# Antibody Fv variants against the FeoA-like domain-containing protein of *Caldisericum exile*

The target is the ferrous iron transporter FeoA-like domain-containing protein from *Caldisericum exile*; the sequence used may be one domain of it.

Target sequence: MYETLDRVKANRIVKVVDFVVPKHHIHIPQYIVRLQEMGVLKGEIIEVRRNTGIGPIEINVKGTKLAIGRGIASKIIVEEVNE

Starting antibody Fv, heavy and light chains, each numbered sequentially from its first residue: VH: QVQLQQPGTDLVKPGASVKLSCKASGYIDTKAVWHWVKQRPGQGLEWIGNIYLEYGIVNQNEKFKNKATLTVDKSSSTAYMHLSSLTSEDSAVYYCAIDNLGGTYWGQGTTLTVSS VL: DIVMTQSQKFMSTSVGDRVSVTCKASQNIDDILAWYQQKPGQSPKALIYSASNRLSGVPDRFTGSGSGTDFTLTISDVQSEDLTEYFCEQDFSRTRTFGGGTKLEIK

Predicted starting complex, target first:
Amino acid sequence: MYETLDRVKANRIVKVVDFVVPKHHIHIPQYIVRLQEMGVLKGEIIEVRRNTGIGPIEINVKGTKLAIGRGIASKIIVEEVNE
Amino acid sequence: QVQLQQPGTDLVKPGASVKLSCKASGYIDTKAVWHWVKQRPGQGLEWIGNIYLEYGIVNQNEKFKNKATLTVDKSSSTAYMHLSSLTSEDSAVYYCAIDNLGGTYWGQGTTLTVSS
Amino acid sequence: DIVMTQSQKFMSTSVGDRVSVTCKASQNIDDILAWYQQKPGQSPKALIYSASNRLSGVPDRFTGSGSGTDFTLTISDVQSEDLTEYFCEQDFSRTRTFGGGTKLEIK
């Protein structure tokens, strides 16, 4: 089951599946490029540390803590990882 | 290129429901995003929601959470928007649009009139 | 929700003039802004995406600029068919929002 990162509850582990590029497939938005450079890549495992439903979403990826704005997170497609 | 076909008009009574359709022809990218937009007479555009078709994800403007239900029939390449509990405030032109490879493509709109 | 403000509802211009339509976002949207043209009785037509990239088939006289919160659509050498309405749109957030529109009218 697929979901957007901004809808993942805290303490869940997900895998990055894709990024939604809304209109312009020639230019990936710079905020997505920056996330990919920080390790948020297709296939990566993300732990959602904090998601209160408002404000930034805190994640861990490869031992790095990141805060992701909700707009950006709504463009990241994930699937839950079963233990 | 993608073309979107919508019925031109629909007339309904207050309190009823309606299911508006939007049929696509041409190549639809697997990552295409389908949108619905409302435009009341003499007013601007208001985004209702979209569907990330490949992933089965629906996003909606909170304003329309209890008003509109968005679906897509993949086999017929047709998007649907179900509007419930219609009032005169729902009288508007409803556009479908698709974010597809090469740009955003719009239907010609369905003019919905809710009248006693 | 990100509010998109087009402060001028109407602008008067003449054929051959240069006119600029402005759009302001309530928060940073990077360059994730599109411009649309809408003629009476017609669906919107996309002109500009990513703030400054002209879509195929859009005349060179349409130029988009800006980033962050302040954006401008400039029409040089205005033609009679350009005397219609223009909207900006952001797609930076989950809820896509539109500006209220600016109608270009004959002076």
């Amino acid at each position: 089951m697929y979901e957007t990162l901004d809808r993942v509850k805290a303490n869940r582990i997900v895998k990055v599946v894709d990024f939604v590029v809304p209109k312009h497939h020639i230019h990936i938005p710079q905020y997505i490029v920056r996330l990919q450079e920080m390790g948020v890549l297709k296939g990566e495992i993300i732990e959602v540390r904090r998601n209160t439903g408002i404000g930034p979403i805190e994640i861990n990826v490869k031992g790095t803590k990141l805060a992701i704005g909700r707009g950006i997170a709504s463009k990241i497609i994930v699937e839950e990882v079963n233990e | 290129q993608v073309q979107l076909q919508q019925p031109g008009t629909d007339l309904v009574k207050p309190g009823a429901s309606v299911k508006l359709s939007c049929k696509a022809s041409g190549y639809i990218d697997t990552k295409a995003v389908w949108h619905w937009v409302k435009q009341r007479p003499g007013q601007g555009l208001e985004w209702i929601g979209n569907i990330y078709l490949e992933y089965g994800i629906v996003n909606q403007n909170e304003k329309f959470k209890n008003k509109a239900t968005l679906t897509v029939d993949k086999s017929s390449s047709t998007a649907y928007m179900h509007l419930s509990s219609l009032t005169s405030e729902d009288s508007a032109v409803y556009y479908c649009a698709i974010d597809n490879l090469g740009g955003t493509y719009w239907g010609q709109g369905t003019t919905l009139t809710v009248s006693s | 929700d990100i509010v998109m403000t087009q402060s001028q509802k109407f602008m008067s211009t003449s054929v051959g003039d240069r006119v600029s339509v402005t759009c302001k976002a309530s928060q940073n949207i990077d360059d994730i802004l599109a411009w649309y043209q809408q003629k009476p009785g017609q669906s919107p037509k996309a002109l500009i995406y990513s703030a400054s990239n002209r879509l195929s088939g859009v005349p060179d006289r349409f130029t988009g600029s800006g980033s962050g919160t302040d954006f401008t659509l400039t029409i040089s050498d205005v033609q009679s068919e350009d005397l219609t309405e223009y909207f900006c749109e952001q797609d930076f957030s989950r809820t896509r929002t539109f500006g209220g529109g600016t109608k270009l009218e004959i002076k």

Computation supplied both the structures and the verdicts on whether a substitution strengthened, weakened or preserved binding; nothing here was measured.

## 1. Light R96V

The first variant carried a single substitution in CDR-L3 of the light chain, R96V. In the starting design, which served as the first reference, Arg96 made no lasting contact with the target.

The variant outperformed the reference in silico, so R96V was carried forward. Val96 did not touch the target steadily either, and the changes appeared around it. Heavy Asp99 now lay against target Lys23 and formed a salt bridge with it, and heavy Tyr52 gained a hydrogen bond to the backbone of target Ser74. Light Phe92 lost its contact with target Tyr31. One inference is that removing a positive charge made this region more hospitable to the positively charged Lys23.

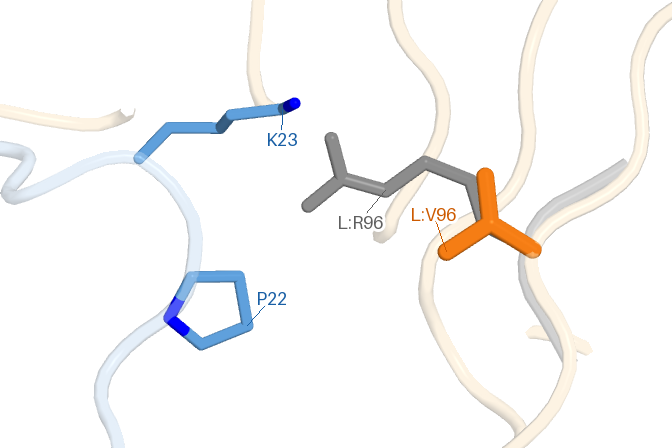
Close-up of light R96V with target residues Pro22 and Lys23; the old side chain is gray, the new one orange and the target blue. Each close-up shows one of several predicted models, with close polar atoms joined by dashes; the text goes by what most predictions agree on, which may be fewer bonds.

## 2. Heavy V33T

This variant changed CDR-H1 of the heavy chain, with V33T. Val33 made only a slight contact with target Val20, a strand-flanking loop residue.

In silico, the variant performed about as well as the reference, which stayed in place. Thr33 had no steady contact with the target. The two side chains are similar in size, and there was little contact to lose, which probably explains the small effect.

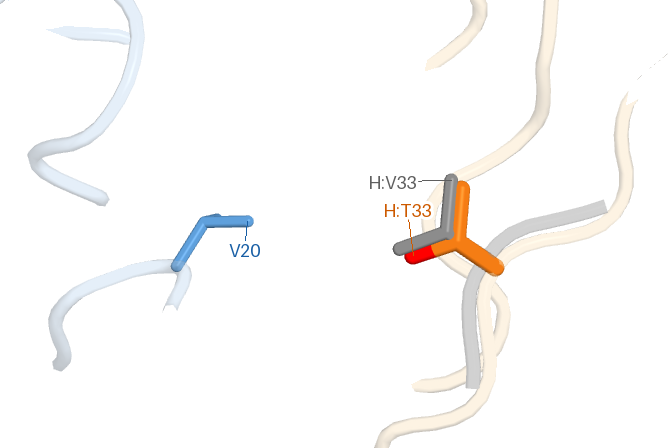
Close-up of heavy V33T with target residue Val20.

## 3. Heavy I57G

The substitution was I57G, in CDR-H2 of the heavy chain. Ile57 sat against four target residues: Tyr2, Glu3 and Thr4 near the start of the chain, and Ile77 in a strand.

The modelled interface deteriorated sharply, and the reference was kept. Gly57 touched nothing steadily. Two hydrogen bonds elsewhere also vanished: heavy Tyr52 to the backbone of Ser74, and the backbone of light Ser93 to Lys75. Glycine has no side chain, so the likeliest cause is the loss of the nonpolar surface that isoleucine had offered.

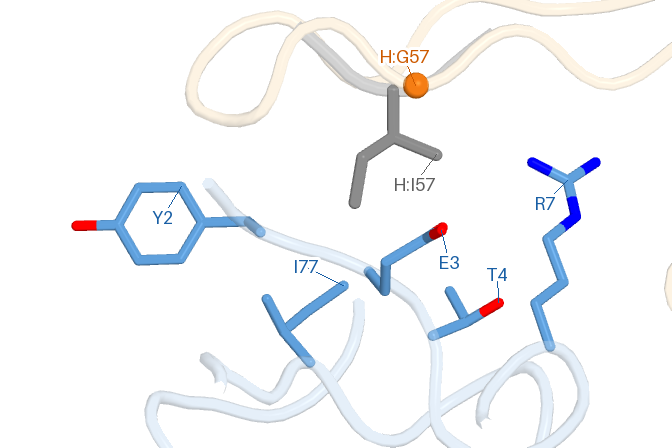
Close-up of heavy I57G with target residues Tyr2, Glu3, Thr4, Arg7 and Ile77.

## 4. Heavy Y55W

Also in CDR-H2, this variant exchanged one large aromatic residue for another, Y55W. Tyr55 leaned on target Tyr2, Val17, Asp18 and Ile77, and formed a hydrogen bond with Asp18.

The variant matched the reference in silico, and the reference did not change. Trp55 kept its contacts with Tyr2, Asp18 and Ile77, but lost Val17 and the hydrogen bond to Asp18. Heavy Tyr52 also lost its hydrogen bond to the backbone of Ser74. The broad aromatic surface of tryptophan may have made up for the missing polar contacts.

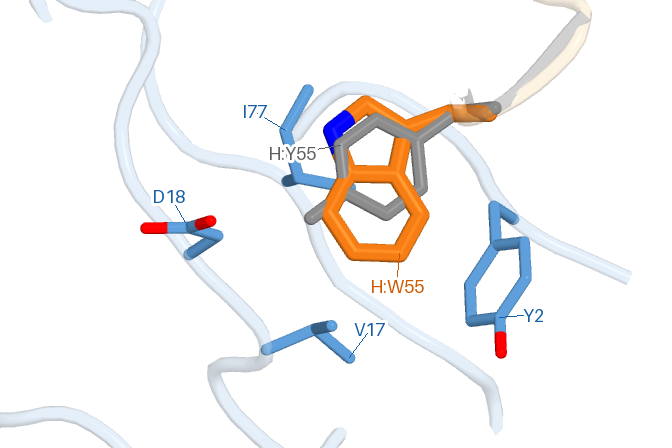
Close-up of heavy Y55W with target residues Tyr2, Val17, Asp18 and Ile77.

## 5. Light R94L

Here the substitution was R94L, in CDR-L3 of the light chain. Arg94 formed a salt bridge with target Asp6 and a hydrogen bond with Thr4. It also touched Arg7 and Ser74, although its charge was the same as that of Arg7.

The variant underperformed the reference in silico and was set aside. Leu94 kept only the contact with Ser74. Heavy Asn59 gained a hydrogen bond to Arg7, while the backbone of light Ser93 lost its bond to Lys75. Leucine carries no charge to pair with Asp6, and relief from the like charge of Arg7 apparently did not compensate.

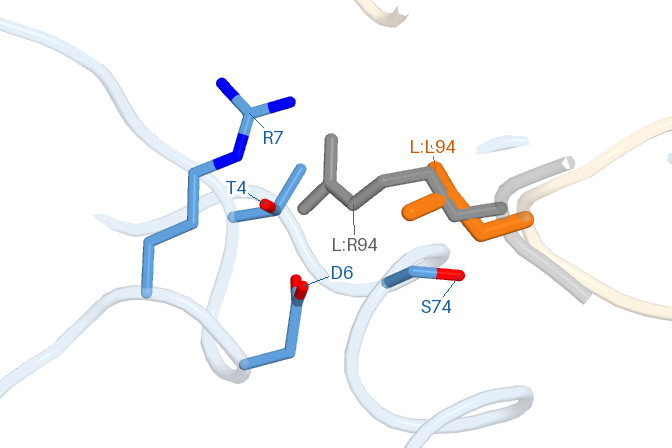
Close-up of light R94L with target residues Thr4, Asp6, Arg7 and Ser74.

## 6. Heavy T104A

This variant shortened a side chain in CDR-H3 of the heavy chain, with T104A. Thr104 made only a glancing contact with target Lys23.

The modelled interface deteriorated, and the reference stayed as it was. Ala104 had no steady contact, and light Tyr49 no longer rested against target His25. Losing so slight a contact at position 104 hardly accounts for the result, and the contacts do not show why Tyr49 was affected.

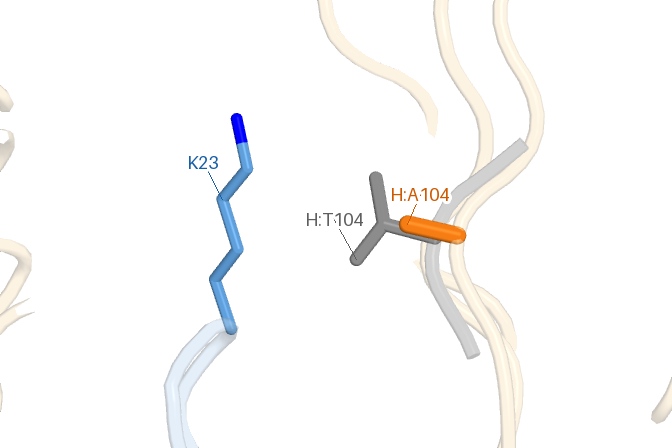
Close-up of heavy T104A with target residue Lys23.

## 7. Heavy Y52P

The substitution was Y52P, in CDR-H2. Tyr52 covered target Val20 and Ile77, and its side chain formed a hydrogen bond with the backbone of Ser74.

The variant underperformed the reference in silico, so tyrosine was retained. Pro52 made no steady contact with the target. Proline is smaller than tyrosine and lacks both the aromatic ring and the hydroxyl group, which plausibly explains the loss of nonpolar and polar contacts together.

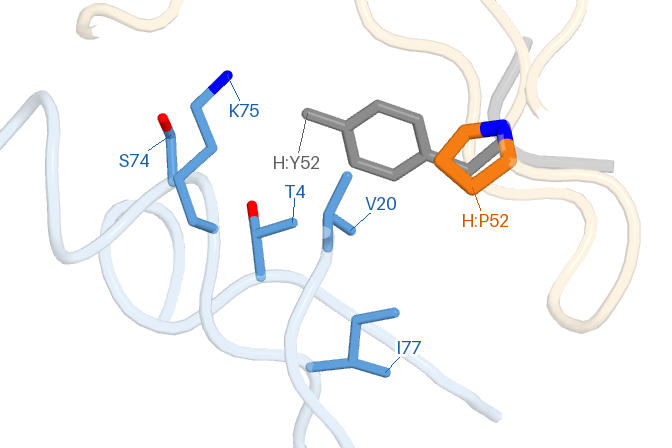
Close-up of heavy Y52P with target residues Thr4, Val20, Ser74, Lys75 and Ile77.

## 8. Light F92K

Returning to CDR-L3, this variant carried F92K. In the reference, Phe92 lay against target Ile72, a helix residue.

The modelled interface deteriorated, and F92K was not kept. Lys92 made only slight contacts with Gly71, Ile72 and Lys75. Heavy Asn59 gained a hydrogen bond to Arg7, but three other interactions disappeared: the bond from heavy Tyr52 to the backbone of Ser74, the salt bridge between light Asp30 and Arg34, and the contact between light Tyr49 and His25. A charged, flexible chain was probably a poor substitute for an aromatic ring against the greasy Ile72.

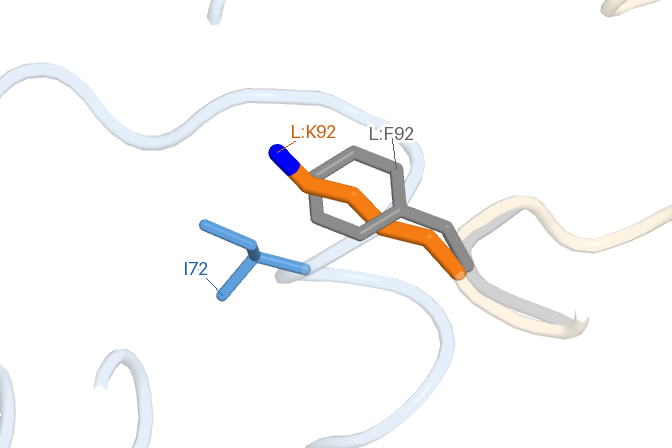
Close-up of light F92K with target residue Ile72.

## 9. Light E89L

This CDR-L3 variant replaced an acid with a nonpolar residue, E89L. Glu89 formed a salt bridge with target Lys23.

In silico, the variant fell short of the reference, which was retained. Leu89 had no steady contact. Heavy Asp99 also lost its salt bridge and its contact with Lys23, and heavy Tyr52 lost its hydrogen bond to the backbone of Ser74. Two hydrogen bonds appeared, from the backbone of heavy Lys31 to Lys23 and from heavy Asn59 to Arg7. The likely cost was the loss of negative charge facing Lys23, since leucine cannot form a salt bridge.

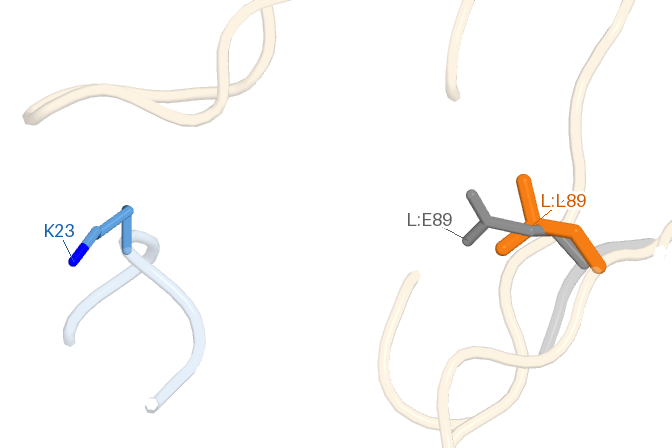
Close-up of light E89L with target residue Lys23.

## 10. Heavy A32K

The substitution was A32K, in CDR-H1. Ala32 had no steady contact with the target.

The variant underperformed the reference in silico and was not carried forward. Lys32 made no steady contact either, and no other contact changed. The contacts therefore do not explain the drop. A long, charged side chain had replaced a small, neutral one, but how that did harm remains open.

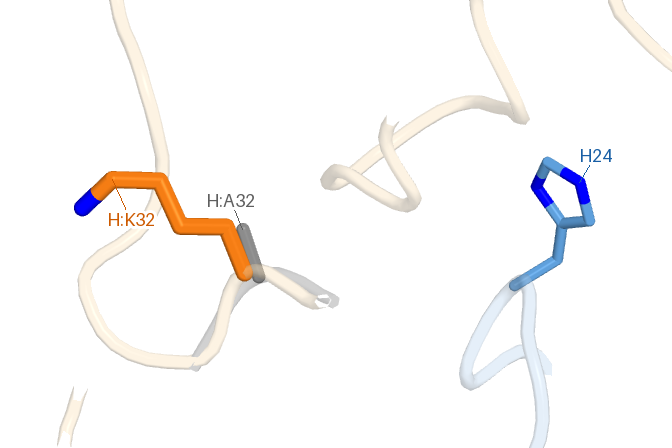
Close-up of heavy A32K with target residue His24.

## 11. Light F92D

A second variant at light position 92 carried F92D. As before, the Phe92 being replaced lay against target Ile72.

The modelled interface again became worse, and phenylalanine stayed in the reference. Asp92 made slight contacts with Gly71 and Lys75 and none with Ile72. The salt bridge between light Asp30 and Arg34 was lost, as was the contact between light Tyr49 and His25. Lysine and aspartate carry opposite charges, yet both did worse here, so the shared loss of aromatic, nonpolar surface is the more likely reason.

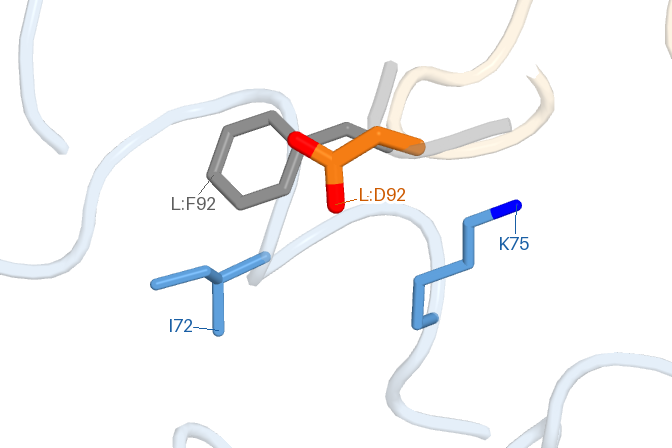
Close-up of light F92D with target residues Ile72 and Lys75.

## 12. Heavy I57R

This variant revisited heavy position 57 with I57R. Ile57 still touched target Tyr2, Glu3, Thr4 and Ile77.

The variant underperformed the reference by a wide margin in silico, and isoleucine was kept. Arg57 formed a salt bridge with Glu3, but lost the other three contacts and placed its charge near the like-charged Arg7. The hydrogen bonds from heavy Tyr52 to the backbone of Ser74 and from the backbone of heavy Val58 to Arg7 also disappeared. One new salt bridge apparently could not repay the lost nonpolar contact.

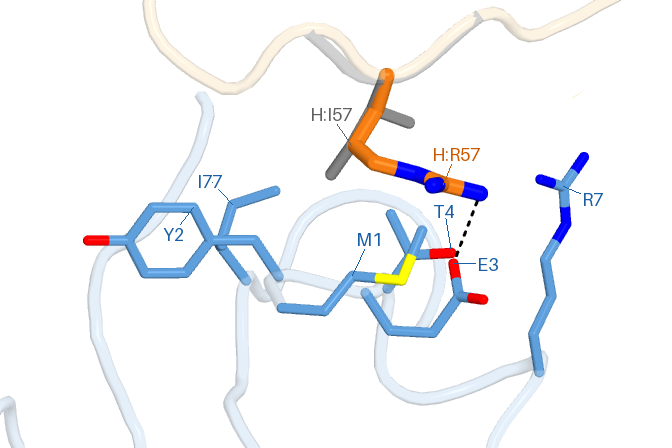
Close-up of heavy I57R with target residues Met1, Tyr2, Glu3, Thr4, Arg7 and Ile77.

## 13. Light L55F

The substitution was L55F, in CDR-L2 of the light chain. Leu55 had no steady contact with the target.

The variant outperformed the reference in silico, and L55F joined R96V in the new reference. Phe55 made a slight contact with target Lys23. Two hydrogen bonds were lost, from light Ser50 to His25 and from the backbone of light Ser93 to Lys75. The contact list alone does not account for the gain; the larger aromatic side chain near Lys23 may have contributed.

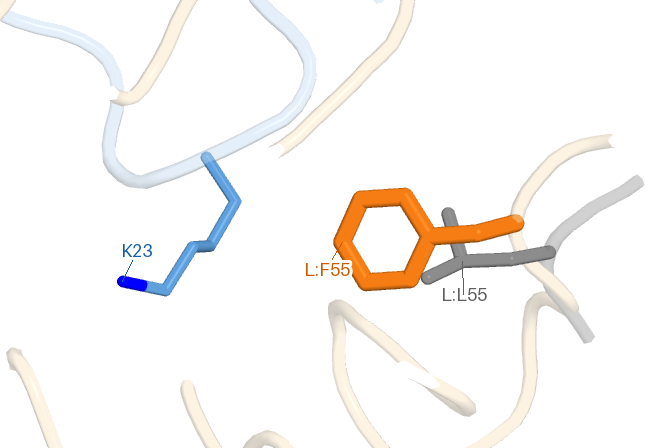
Close-up of light L55F with target residue Lys23.

## 14. Heavy T30P

This CDR-H1 variant carried T30P. Thr30 had no steady contact with the target.

The modelled interface held steady, and the reference was unchanged. Pro30 touched nothing on the target either, which fits a position that lies away from the contact surface.

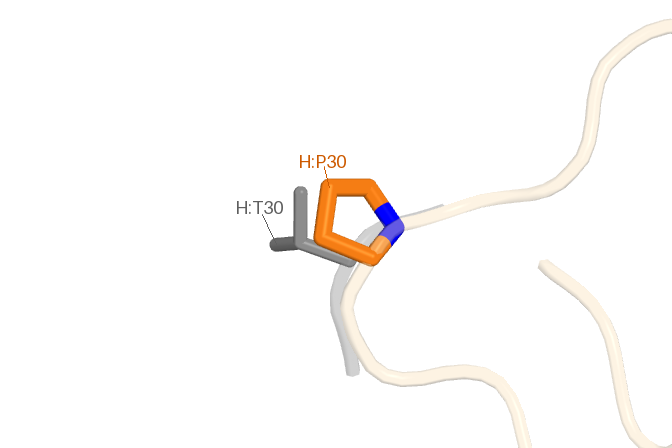
Close-up of heavy T30P, where no target residue is close enough to be drawn.

## 15. Heavy K31T

The neighbouring CDR-H1 residue changed here, with K31T. Lys31 formed a salt bridge with target Asp18, although it also sat near the like-charged Lys42.

The variant underperformed the reference in silico, so lysine stayed. Thr31 had no steady contact. Threonine is uncharged and cannot form the salt bridge with Asp18; that loss probably outweighed any relief from Lys42.

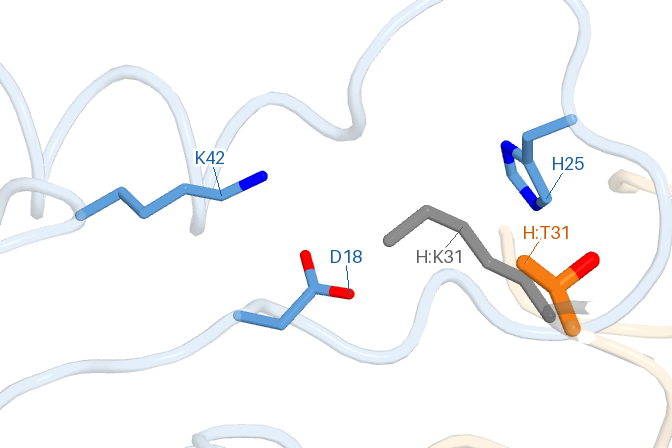
Close-up of heavy K31T with target residues Asp18, His25 and Lys42.

## Final design

The overall best was the reference from variant 13: the starting design with light R96V and light L55F. It outperformed the start in silico, and its predicted interface was held with moderate confidence.

Final design, heavy and light chains: VH: QVQLQQPGTDLVKPGASVKLSCKASGYIDTKAVWHWVKQRPGQGLEWIGNIYLEYGIVNQNEKFKNKATLTVDKSSSTAYMHLSSLTSEDSAVYYCAIDNLGGTYWGQGTTLTVSS VL: DIVMTQSQKFMSTSVGDRVSVTCKASQNIDDILAWYQQKPGQSPKALIYSASNRFSGVPDRFTGSGSGTDFTLTISDVQSEDLTEYFCEQDFSRTVTFGGGTKLEIK

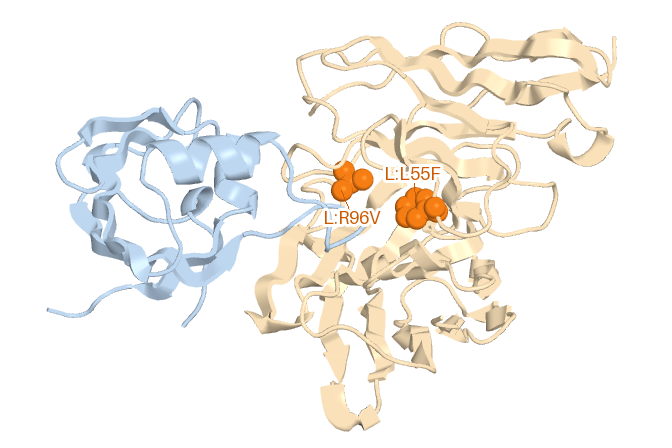
The whole final complex, with the target pale blue, the binder pale orange and the side chains that differ from the start shown as orange spheres.

## What this target wants from a binder

The predictions favor a nonpolar side chain at heavy 57, against Tyr2, Thr4 and Ile77. Both glycine and arginine there were far worse, even though arginine gained a salt bridge. Heavy 55 suits a large aromatic residue, with tyrosine and tryptophan about equal. Tyrosine did better than proline at heavy 52, and phenylalanine did better than either charged residue tried at light 92, beside Ile72.

Charge is favored where it meets its opposite: lysine at heavy 31 for Asp18, arginine at light 94 for Asp6, and glutamate at light 89 for Lys23. Heavy Asp99 also pairs with Lys23, but was never changed directly.

Light R96V and L55F each helped when added alone, though neither gain is well explained by direct contacts. Heavy 30 and 33 tolerated the single change tried at each. The predictions advise against lysine at heavy 32 and alanine at heavy 104, for reasons the contacts leave unclear. Above all, they advise against giving up nonpolar or aromatic surface in the middle of CDR-H2 for the sake of one new polar contact.